The target was a bacterial glutathione peroxidase.

Target sequence (residues unprefixed): MTDMNAQNETQARSQATHPELPDRLSIDPRSPHHVAAVFERDVGIRFNGKERHDVEEYCISEGWIKVPAGKTLDRKGQPLLLKLKGAVEPFYRD

Starting antibody Fv (heavy chain H:, light chain L:, each numbered sequentially): VH: QVQLVQSGAEVKKPGASVKVSCKASGYTYDYARIHWVRQAPGQGLEWMGYIMPFYGITKYNEKFKGKATMTSDTSASTAYMELSSLRSDDTAVYYCARKLPFSTKDEYWGQGTTVTVSS VL: DIVMTQSPSTLSASVGDRVTITCKASQSISSSVAWYQQKPGKAPKLLISDASDLESGVPSRFSGSGSGTEFTLTISSLQPDDFATYFCQQTYKSKDTFGQGTKLEIK

Computed backbone of the complex, before any changes:
């Protein structure tokens, strides 16, 4: 109970001056799931409790992230993406 | 794969300006953050700021406000940094580096552009 | 702002030596530290991310450790190719903040 309350207060305080992080978010500005105002801030993604730096899209309610399959790019410069199932926690780094 | 190629070395006189380019190839330029970092001779790495090319949104290290102007041309996948009113202490190597929006590490760097300001 | 303080500024060592470079953060940053190697005339090269994760192609004699405010880069058996300048970087926020560098010189 106490740990959950402290965790909730920390999360709420870190988001008090920022837009609420959406359930689904893409780094691609052409995606319908892109929210420009969020990216004016520093955002991080924890996946199964560990931060990942390679996330290109997440969905909290469906429990997945999309990440590059490797370093190989197609001729349009886009990586092949993998969907990984798990617990997703976006956060503001402030 | 992902490459950042910068414009060539520049020699300038005090009071002049210079515009350094950083052309990205291969990867998702539009929604990356392009950071600019300078390194004066024999010195460490000093963050100058970044631009988000898709939005044209910039954030500057306070030290470089008024000195540096960061712009981008998304159709050319190229970021620019212009330095104005050059002084001899602006002599440095200027690097661009790329970060994805959820990333805080600099995996991809340009080769650097040497700017020499001499009277 | 997060300040990264790196020590020592210069380190003299011989081939085969074990060397350790320390970086201290002005606030807790969990494991959010990267280490870079830079040779004269070259851009920095990422060696280690997230305090201990070795980047692809980096020799296994390089290792990193630490959490919170104190972090180390270790080279277990120094090779001639390792004489360079090393920088730590906080990767807790996207604003680049580097340590001042450690020049590793041949003794």
């Amino acid at each position: 109970m106490t740990d959950m309350n402290a965790q909730n207060e920390t999360q709420a305080r870190s988001q008090a001056t920022h837009p609420e992080l959406p359930d689904r978010l893409s780094i691609d500005p052409r995606s319908p799931h892109h929210v420009a105002a969020v990216f004016e801030r520093d955002v991080g993604i924890r996946f199964n409790g560990k931060e990942r730096h390679d996330v290109e899209e997440y969905c909290i309610s469906e429990g997945w992230i999309k990440v590059p399959a490797g370093k190989t790019l197609d001729r349009k410069g886009q990586p092949l993406l993998l969907k990984l199932k798990g617990a997703v926690e976006p956060f503001y780094r402030d | 794969q992902v490459q950042l190629v910068q414009s060539g070395a520049e020699v300038k006189k005090p009071g002049a300006s210079v515009k350094v380019s950083c052309k990205a190839s291969g990867y998702t330029y539009d929604y990356a953050r392009i950071h600019w970092v300078r390194q004066a001779p024999g010195q460490g790495l000093e963050w100058m700021g970044y631009i988000m090319p898709f939005y044209g949104i910039t954030k500057y290290n306070e030290k470089f406000k008024g000195k540096a102007t960061m712009t981008s041309d998304t159709s050319a996948s190229t970021a620019y940094m212009e330095l104005s009113s050059l002084r001899s202490d602006d002599t440095a190597v200027y690097y661009c580096a790329r970060k994805l929006p959820f990333s805080t590490k600099d995996e991809y760097w340009g080769q650097g552009t040497t700017v020499t300001v001499s009277s | 702002d997060i300040v990264m303080t790196q020590s020592p500024s210069t380190l003299s060592a011989s081939v085969g030596d074990r060397v350790t470079i320390t970086c201290k953060a002005s606030q807790s940053i969990s494991s959010s530290v990267a280490w870079y190697q830079q040779k004269p005339g070259k851009a920095p090269k990422l060696l280690i991310s997230d305090a201990s994760d070795l980047e692809s192609g980096v020799p296994s004699r390089f290792s990193g450790s630490g959490s919170g405010t104190e972090f180390t880069l270790t080279i277990s058996s120094l090779q001639p190719d390792d004489f360079a300048t090393y920088f730590c970087q906080q990767t807790y926020k996207s604003k680049d903040t580097f340590g001042q560098g450690t020049k590793l010189e041949i003794k």

All structures and binding changes reported here were computational predictions, not observations.

Trial 1 tested H:F102Y in CDR-H3. H:Phe102 sat in a hydrophobic pocket formed by the target's Leu25, Ile27, Phe39, Val43, Ile45, Val55 and Tyr58, and its backbone hydrogen-bonded to Arg93. The predicted effect was a much looser hold on the target, so the starting design remained the template. The tyrosine hydrogen-bonded to the Val55 backbone but lost Leu25, Tyr58 and the bond to Arg93. Accommodating a hydroxyl probably displaced the ring from its best fit.

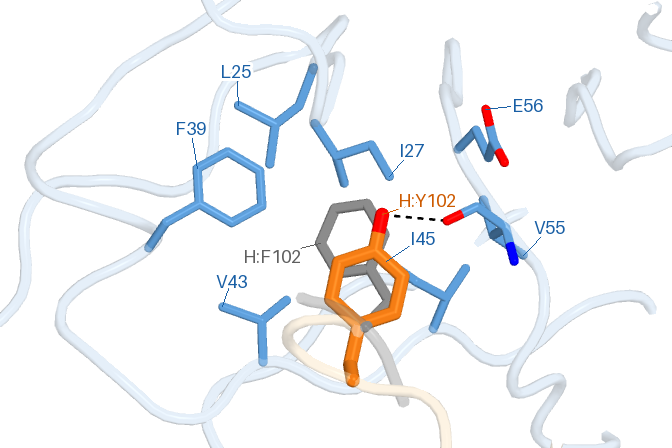
H:F102Y with target residues including Leu25, Phe39 and Val55, showing the old side chain in gray, the new one in orange and the target in blue. These views use one predicted model apiece and draw its polar contacts as dashes; the description keeps to bonds found in a majority of the models.

Trial 2 introduced L:T91D in CDR-L3, where the threonine only grazed Arg93. The resulting binder was predicted to underperform the template and was dropped. The aspartate made no stable target contact, and H:Phe102 and H:Thr104 both lost their contacts with Arg93. The added charge may have disturbed CDR-H3 indirectly.

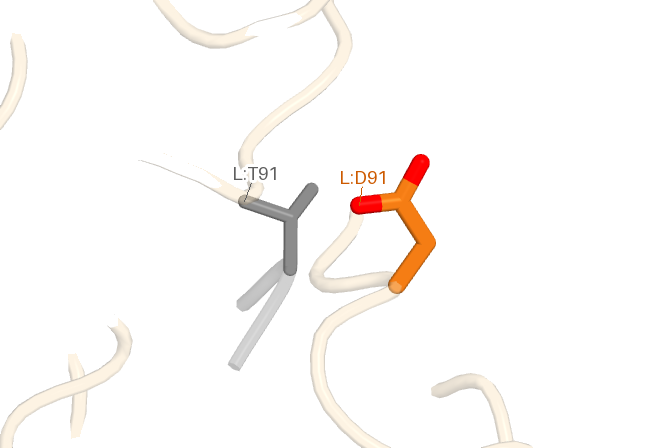
L:T91D, with no target residue near enough to be drawn.

Trial 3 made the change H:P101L at a CDR-H3 proline that rested against Ile27 and Phe39. Under this change, computed affinity went up, and the variant became the template. Leucine touched the same residues, while H:Asp30 gained contact with Pro29 and H:Tyr31 with Glu56. A larger nonpolar side chain may have covered this hydrophobic patch better, or removing proline may have relaxed the loop.

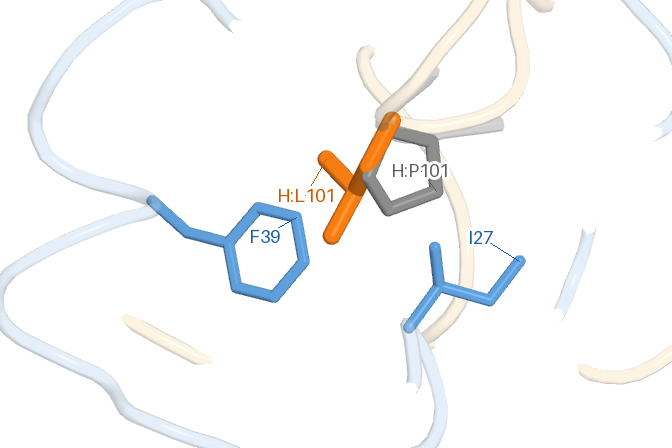
H:P101L beside target Ile27 and Phe39.

Trial 4 examined H:T104A. The threonine lay against Arg93 and hydrogen-bonded to His53 through its backbone. In the model, the variant ended up binding about as well as before, and it was not adopted. Alanine kept both interactions, suggesting that neither needed the threonine hydroxyl. Some contacts shifted elsewhere, including the loss of a hydrogen bond from L:Ser94 to Asp42.

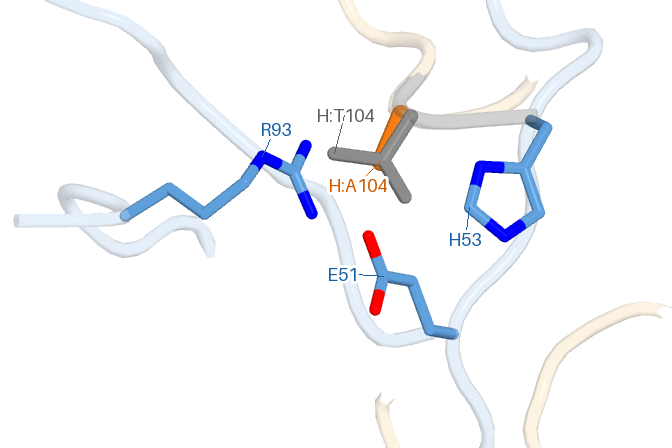
H:T104A with target Glu51, His53 and Arg93.

Trial 5 applied H:R33I to the CDR-H1 arginine that formed a salt bridge with Asp42. The change greatly weakened predicted binding and was discarded. The variant could not be placed reliably on the target, so its contacts were unknown. Isoleucine cannot pair with a carboxylate, making loss of the salt bridge the likely cause.

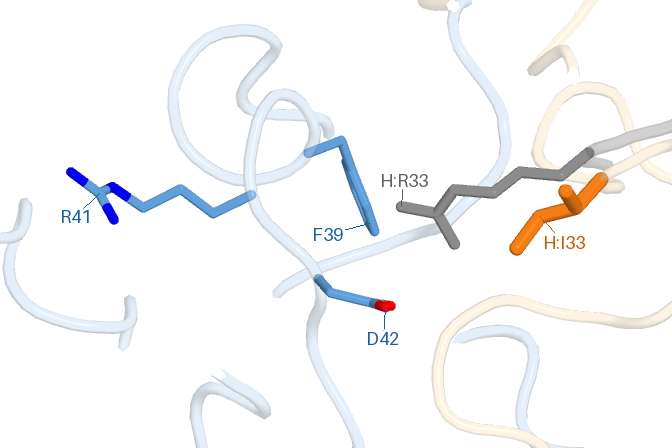
H:R33I laid onto the template's pose, with target Phe39, Arg41 and Asp42.

Trial 6 combined H:L100R and H:T104A. H:Leu100 touched Asp54, while H:Thr104 contacted His53 and Arg93. For this pair, the model expected binding to rise, and both changes entered the template. H:Arg100 stayed against Asp54 and added a salt bridge to Glu56, and H:Ala104 preserved the threonine's contacts. Because H:T104A alone had been neutral, the gain probably came from placing a positive charge beside these acidic residues, although H:L100R was not tested alone.

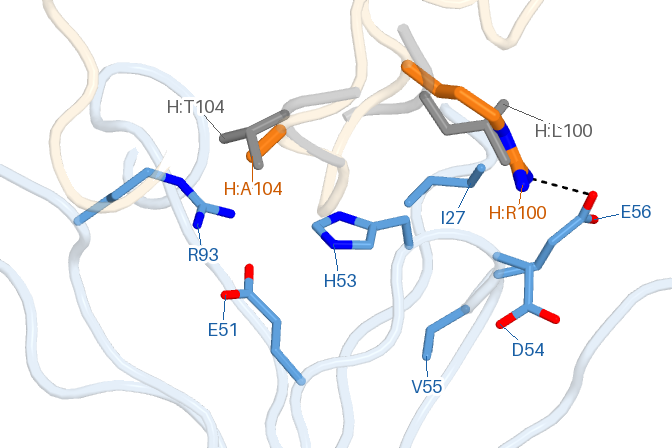
H:L100R and H:T104A with target residues including His53, Asp54, Glu56 and Arg93.

Trial 7 paired H:F102M with L:D50S. H:Phe102 occupied the hydrophobic pocket, and L:Asp50 in CDR-L2 hydrogen-bonded to His53 while lying near the similarly charged Glu51. The modelled hold on the target became far looser, and neither change was kept. Methionine reached Glu56 but not Leu25 or Tyr58, serine only brushed His53, and the H:Ala104 backbone bond to His53 disappeared. Poorer pocket filling and lost hydrogen bonds plausibly outweighed any relief of charge repulsion, but the two changes could not be separated.

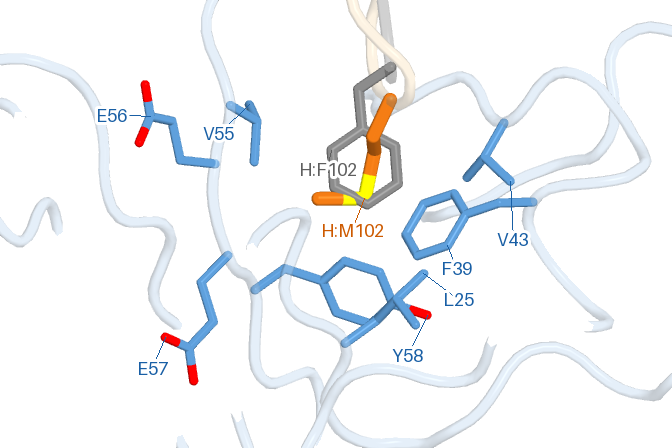
H:F102M with target residues including Leu25, Phe39, Glu56 and Tyr58.

Trial 8 tested H:R100L with H:L101D. H:Arg100 engaged Asp54 and Glu56, and H:Leu101 covered Ile27 and Phe39. This binder was predicted to fall far short of the template and was set aside. Its pose shifted, with H:Leu100 touching Ile27, H:Asp101 lying against Ile27 and Phe39, and H:Arg33 losing its hydrogen bond to the Arg41 backbone. Removing the Glu56 salt bridge and pressing a carboxylate against a nonpolar surface could each have contributed.

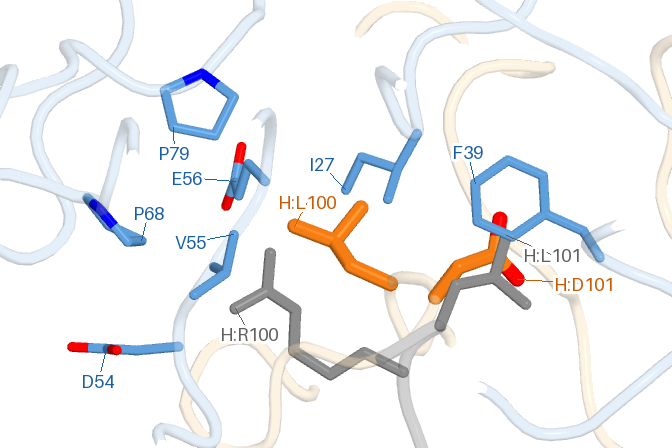
H:R100L and H:L101D with target residues including Ile27, Phe39, Asp54 and Glu56.

Trial 9 introduced H:F102N, replacing the ring that spanned the pocket lined by Leu25, Phe39 and their neighbours. Predicted affinity went down sharply, and the template was retained. Asparagine touched only Ile27, and the binder shifted, losing the contact between H:Arg100 and Asp54 while bringing L:Tyr92 against Arg93. A small polar amide was probably unable to fill so hydrophobic a site.

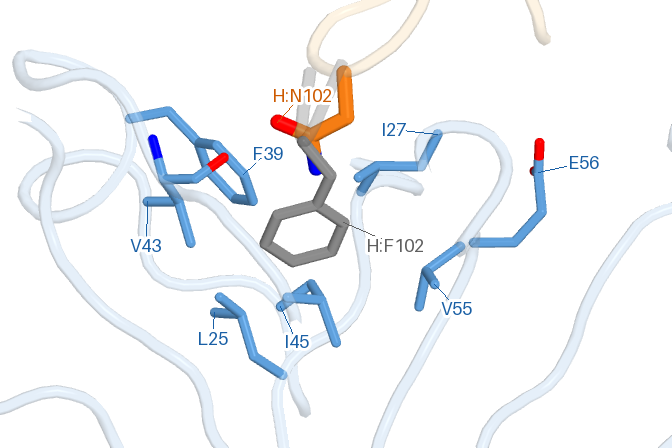
H:F102N with target residues including Ile27, Phe39, Val43 and Ile45.

Trial 10 made the change L:K93R in CDR-L3, where the lysine lightly touched the target's Arg93 and Asp94. The binder ended up with about the same predicted affinity, and the lysine stayed. L:Arg93 made only glancing contact with target Arg93, consistent with a peripheral position where exchanging positive side chains mattered little.

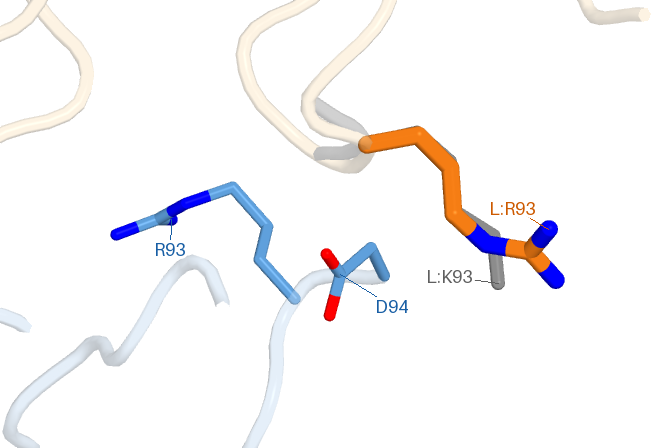
L:K93R near target Arg93 and Asp94.

Trial 11 examined H:Y29F at a CDR-H1 tyrosine that lay against Asp28. The change left computed binding essentially unaltered and was not carried forward. Phenylalanine had no persistent target contact, while L:Lys93 gained one with Asp94. The tyrosine's contact with Asp28 therefore appeared to contribute little.

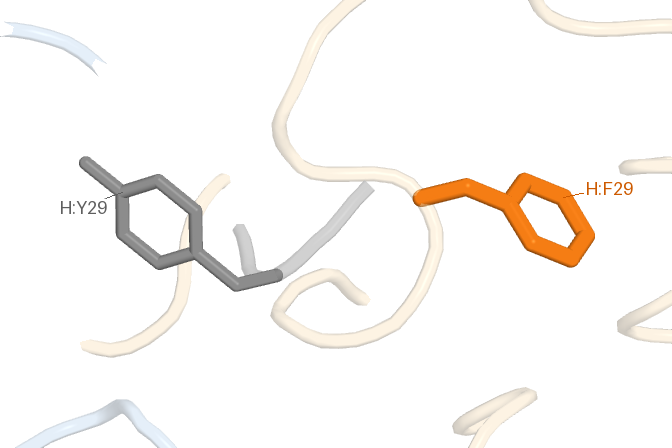
H:Y29F with the earlier binder laid onto the new pose and no target residue near enough to be drawn.

Trial 12 applied H:Y27H to another CDR-H1 tyrosine, which touched Leu73 and Pro79. For this change, the model expected binding to hold, and the template stayed as it was. Histidine kept no lasting contact with the target, which suggested that the packing at this position was dispensable.

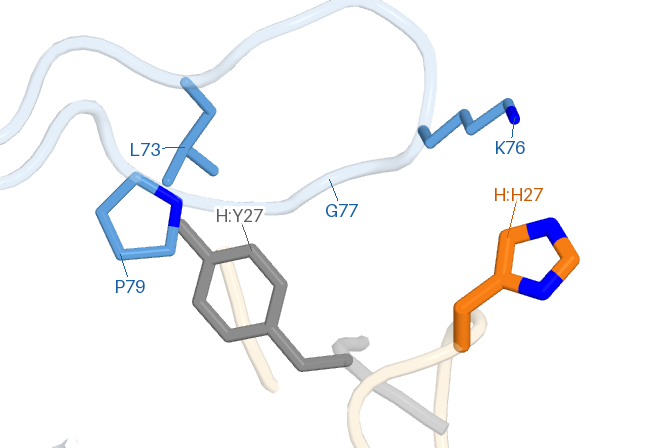
H:Y27H with target Leu73, Lys76, Gly77 and Pro79.

Trial 13 tested H:F102W at the pocket phenylalanine, whose partners included Leu25, Val55 and Tyr58. The computed effect was a much looser hold, and the change was rejected. Tryptophan kept most pocket contacts and hydrogen-bonded to the Val55 backbone, but it lost Tyr58. H:Arg100 also parted from Asp54, and H:Ala104 lost its bond to His53. The larger ring probably fitted only at the expense of the surrounding loop.

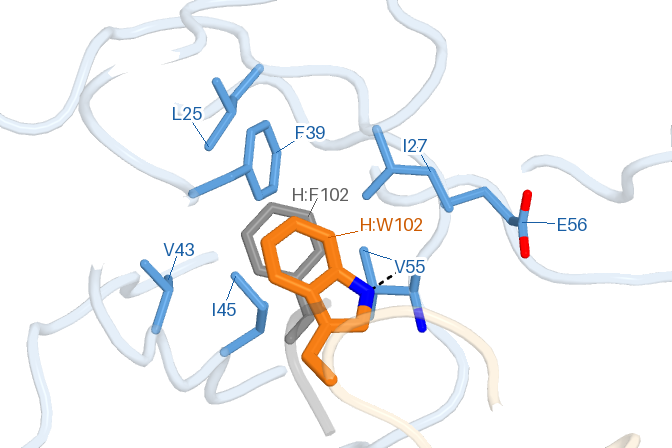
H:F102W with target residues including Leu25, Phe39, Ile45 and Val55.

Trial 14 introduced L:Y92F in CDR-L3, where the tyrosine made marginal contact with Arg93. The variant was predicted to roughly match the template and was not adopted. Phenylalanine touched Arg93 just as lightly, so the hydroxyl seemed unimportant. H:Arg100 lost its contact with Asp54 at no evident cost.

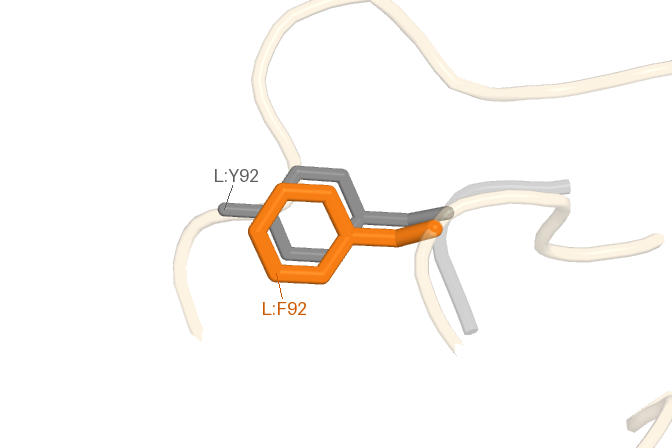
L:Y92F, with no target residue close enough to appear.

Trial 15 made the change H:K105L at a CDR-H3 lysine that rested on His53. Under this change, predicted affinity went up, and the variant became the template. Leucine rested on His53 as well, so the contacts did not explain the gain. One possibility was that a nonpolar side chain cost less to bury there than a charged one.

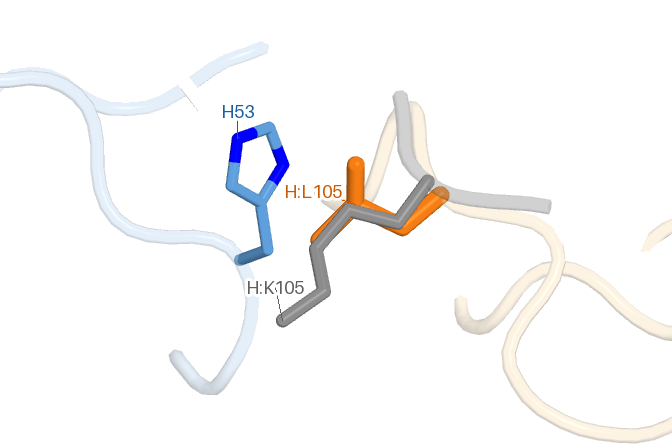
H:K105L beside target His53.

Trial 16 combined L:D53Y and L:T91I. L:Asp53 in CDR-L2 formed a salt bridge with Lys50, and L:Thr91 grazed Arg93. In the model, the binder ended up binding worse, and neither change was retained. Tyrosine found no stable partner, while isoleucine only skimmed His53 and Arg93. Loss of the salt bridge was a plausible cause, but position 91 could also have contributed, since aspartate there had been unfavorable.

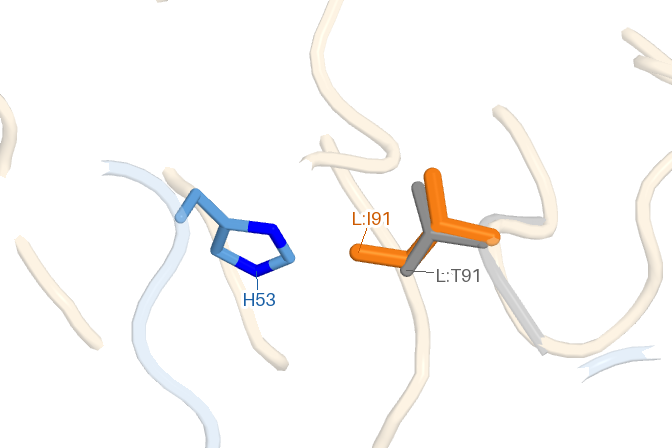
L:T91I near target His53.

The best design was the template from trial 15, carrying H:L100R, H:P101L, H:T104A and H:K105L, all in CDR-H3. It was predicted to bind far better than the starting design, and its interface was modelled with confidence.

Final sequence: VH: QVQLVQSGAEVKKPGASVKVSCKASGYTYDYARIHWVRQAPGQGLEWMGYIMPFYGITKYNEKFKGKATMTSDTSASTAYMELSSLRSDDTAVYYCARKRLFSALDEYWGQGTTVTVSS VL: DIVMTQSPSTLSASVGDRVTITCKASQSISSSVAWYQQKPGKAPKLLISDASDLESGVPSRFSGSGSGTEFTLTISSLQPDDFATYFCQQTYKSKDTFGQGTKLEIK

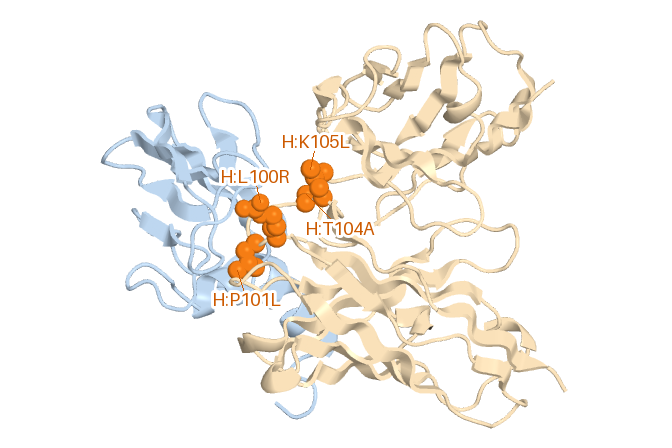
The whole final complex, with the target in pale blue, the binder in pale orange and the side chains that differ from the start as orange spheres.

Overall, the predictions favored a hydrophobic CDR-H3 centre flanked by complementary charges. The target's pocket preferred phenylalanine at H:102, and the adjoining Ile27 and Phe39 surface preferred leucine over proline at H:101. Arginine suited H:33, opposite Asp42, and probably H:100, opposite Glu56. Against His53, leucine was favored over lysine at H:105, while H:104 bonded through its backbone and accepted either threonine or alanine. L:Asp50 and L:Asp53, which paired with His53 and Lys50 respectively, appeared worth keeping, although each was replaced only alongside another change.

The changes tried at H:27, H:29, L:92 and L:93 made little predicted difference. The predictions argued against a larger or more polar side chain at H:102, even one that added a hydrogen bond, and against removing H:Arg33 or placing aspartate at L:91. Methionine at H:102 and aspartate at H:101 also looked best avoided, on the weaker evidence of paired changes.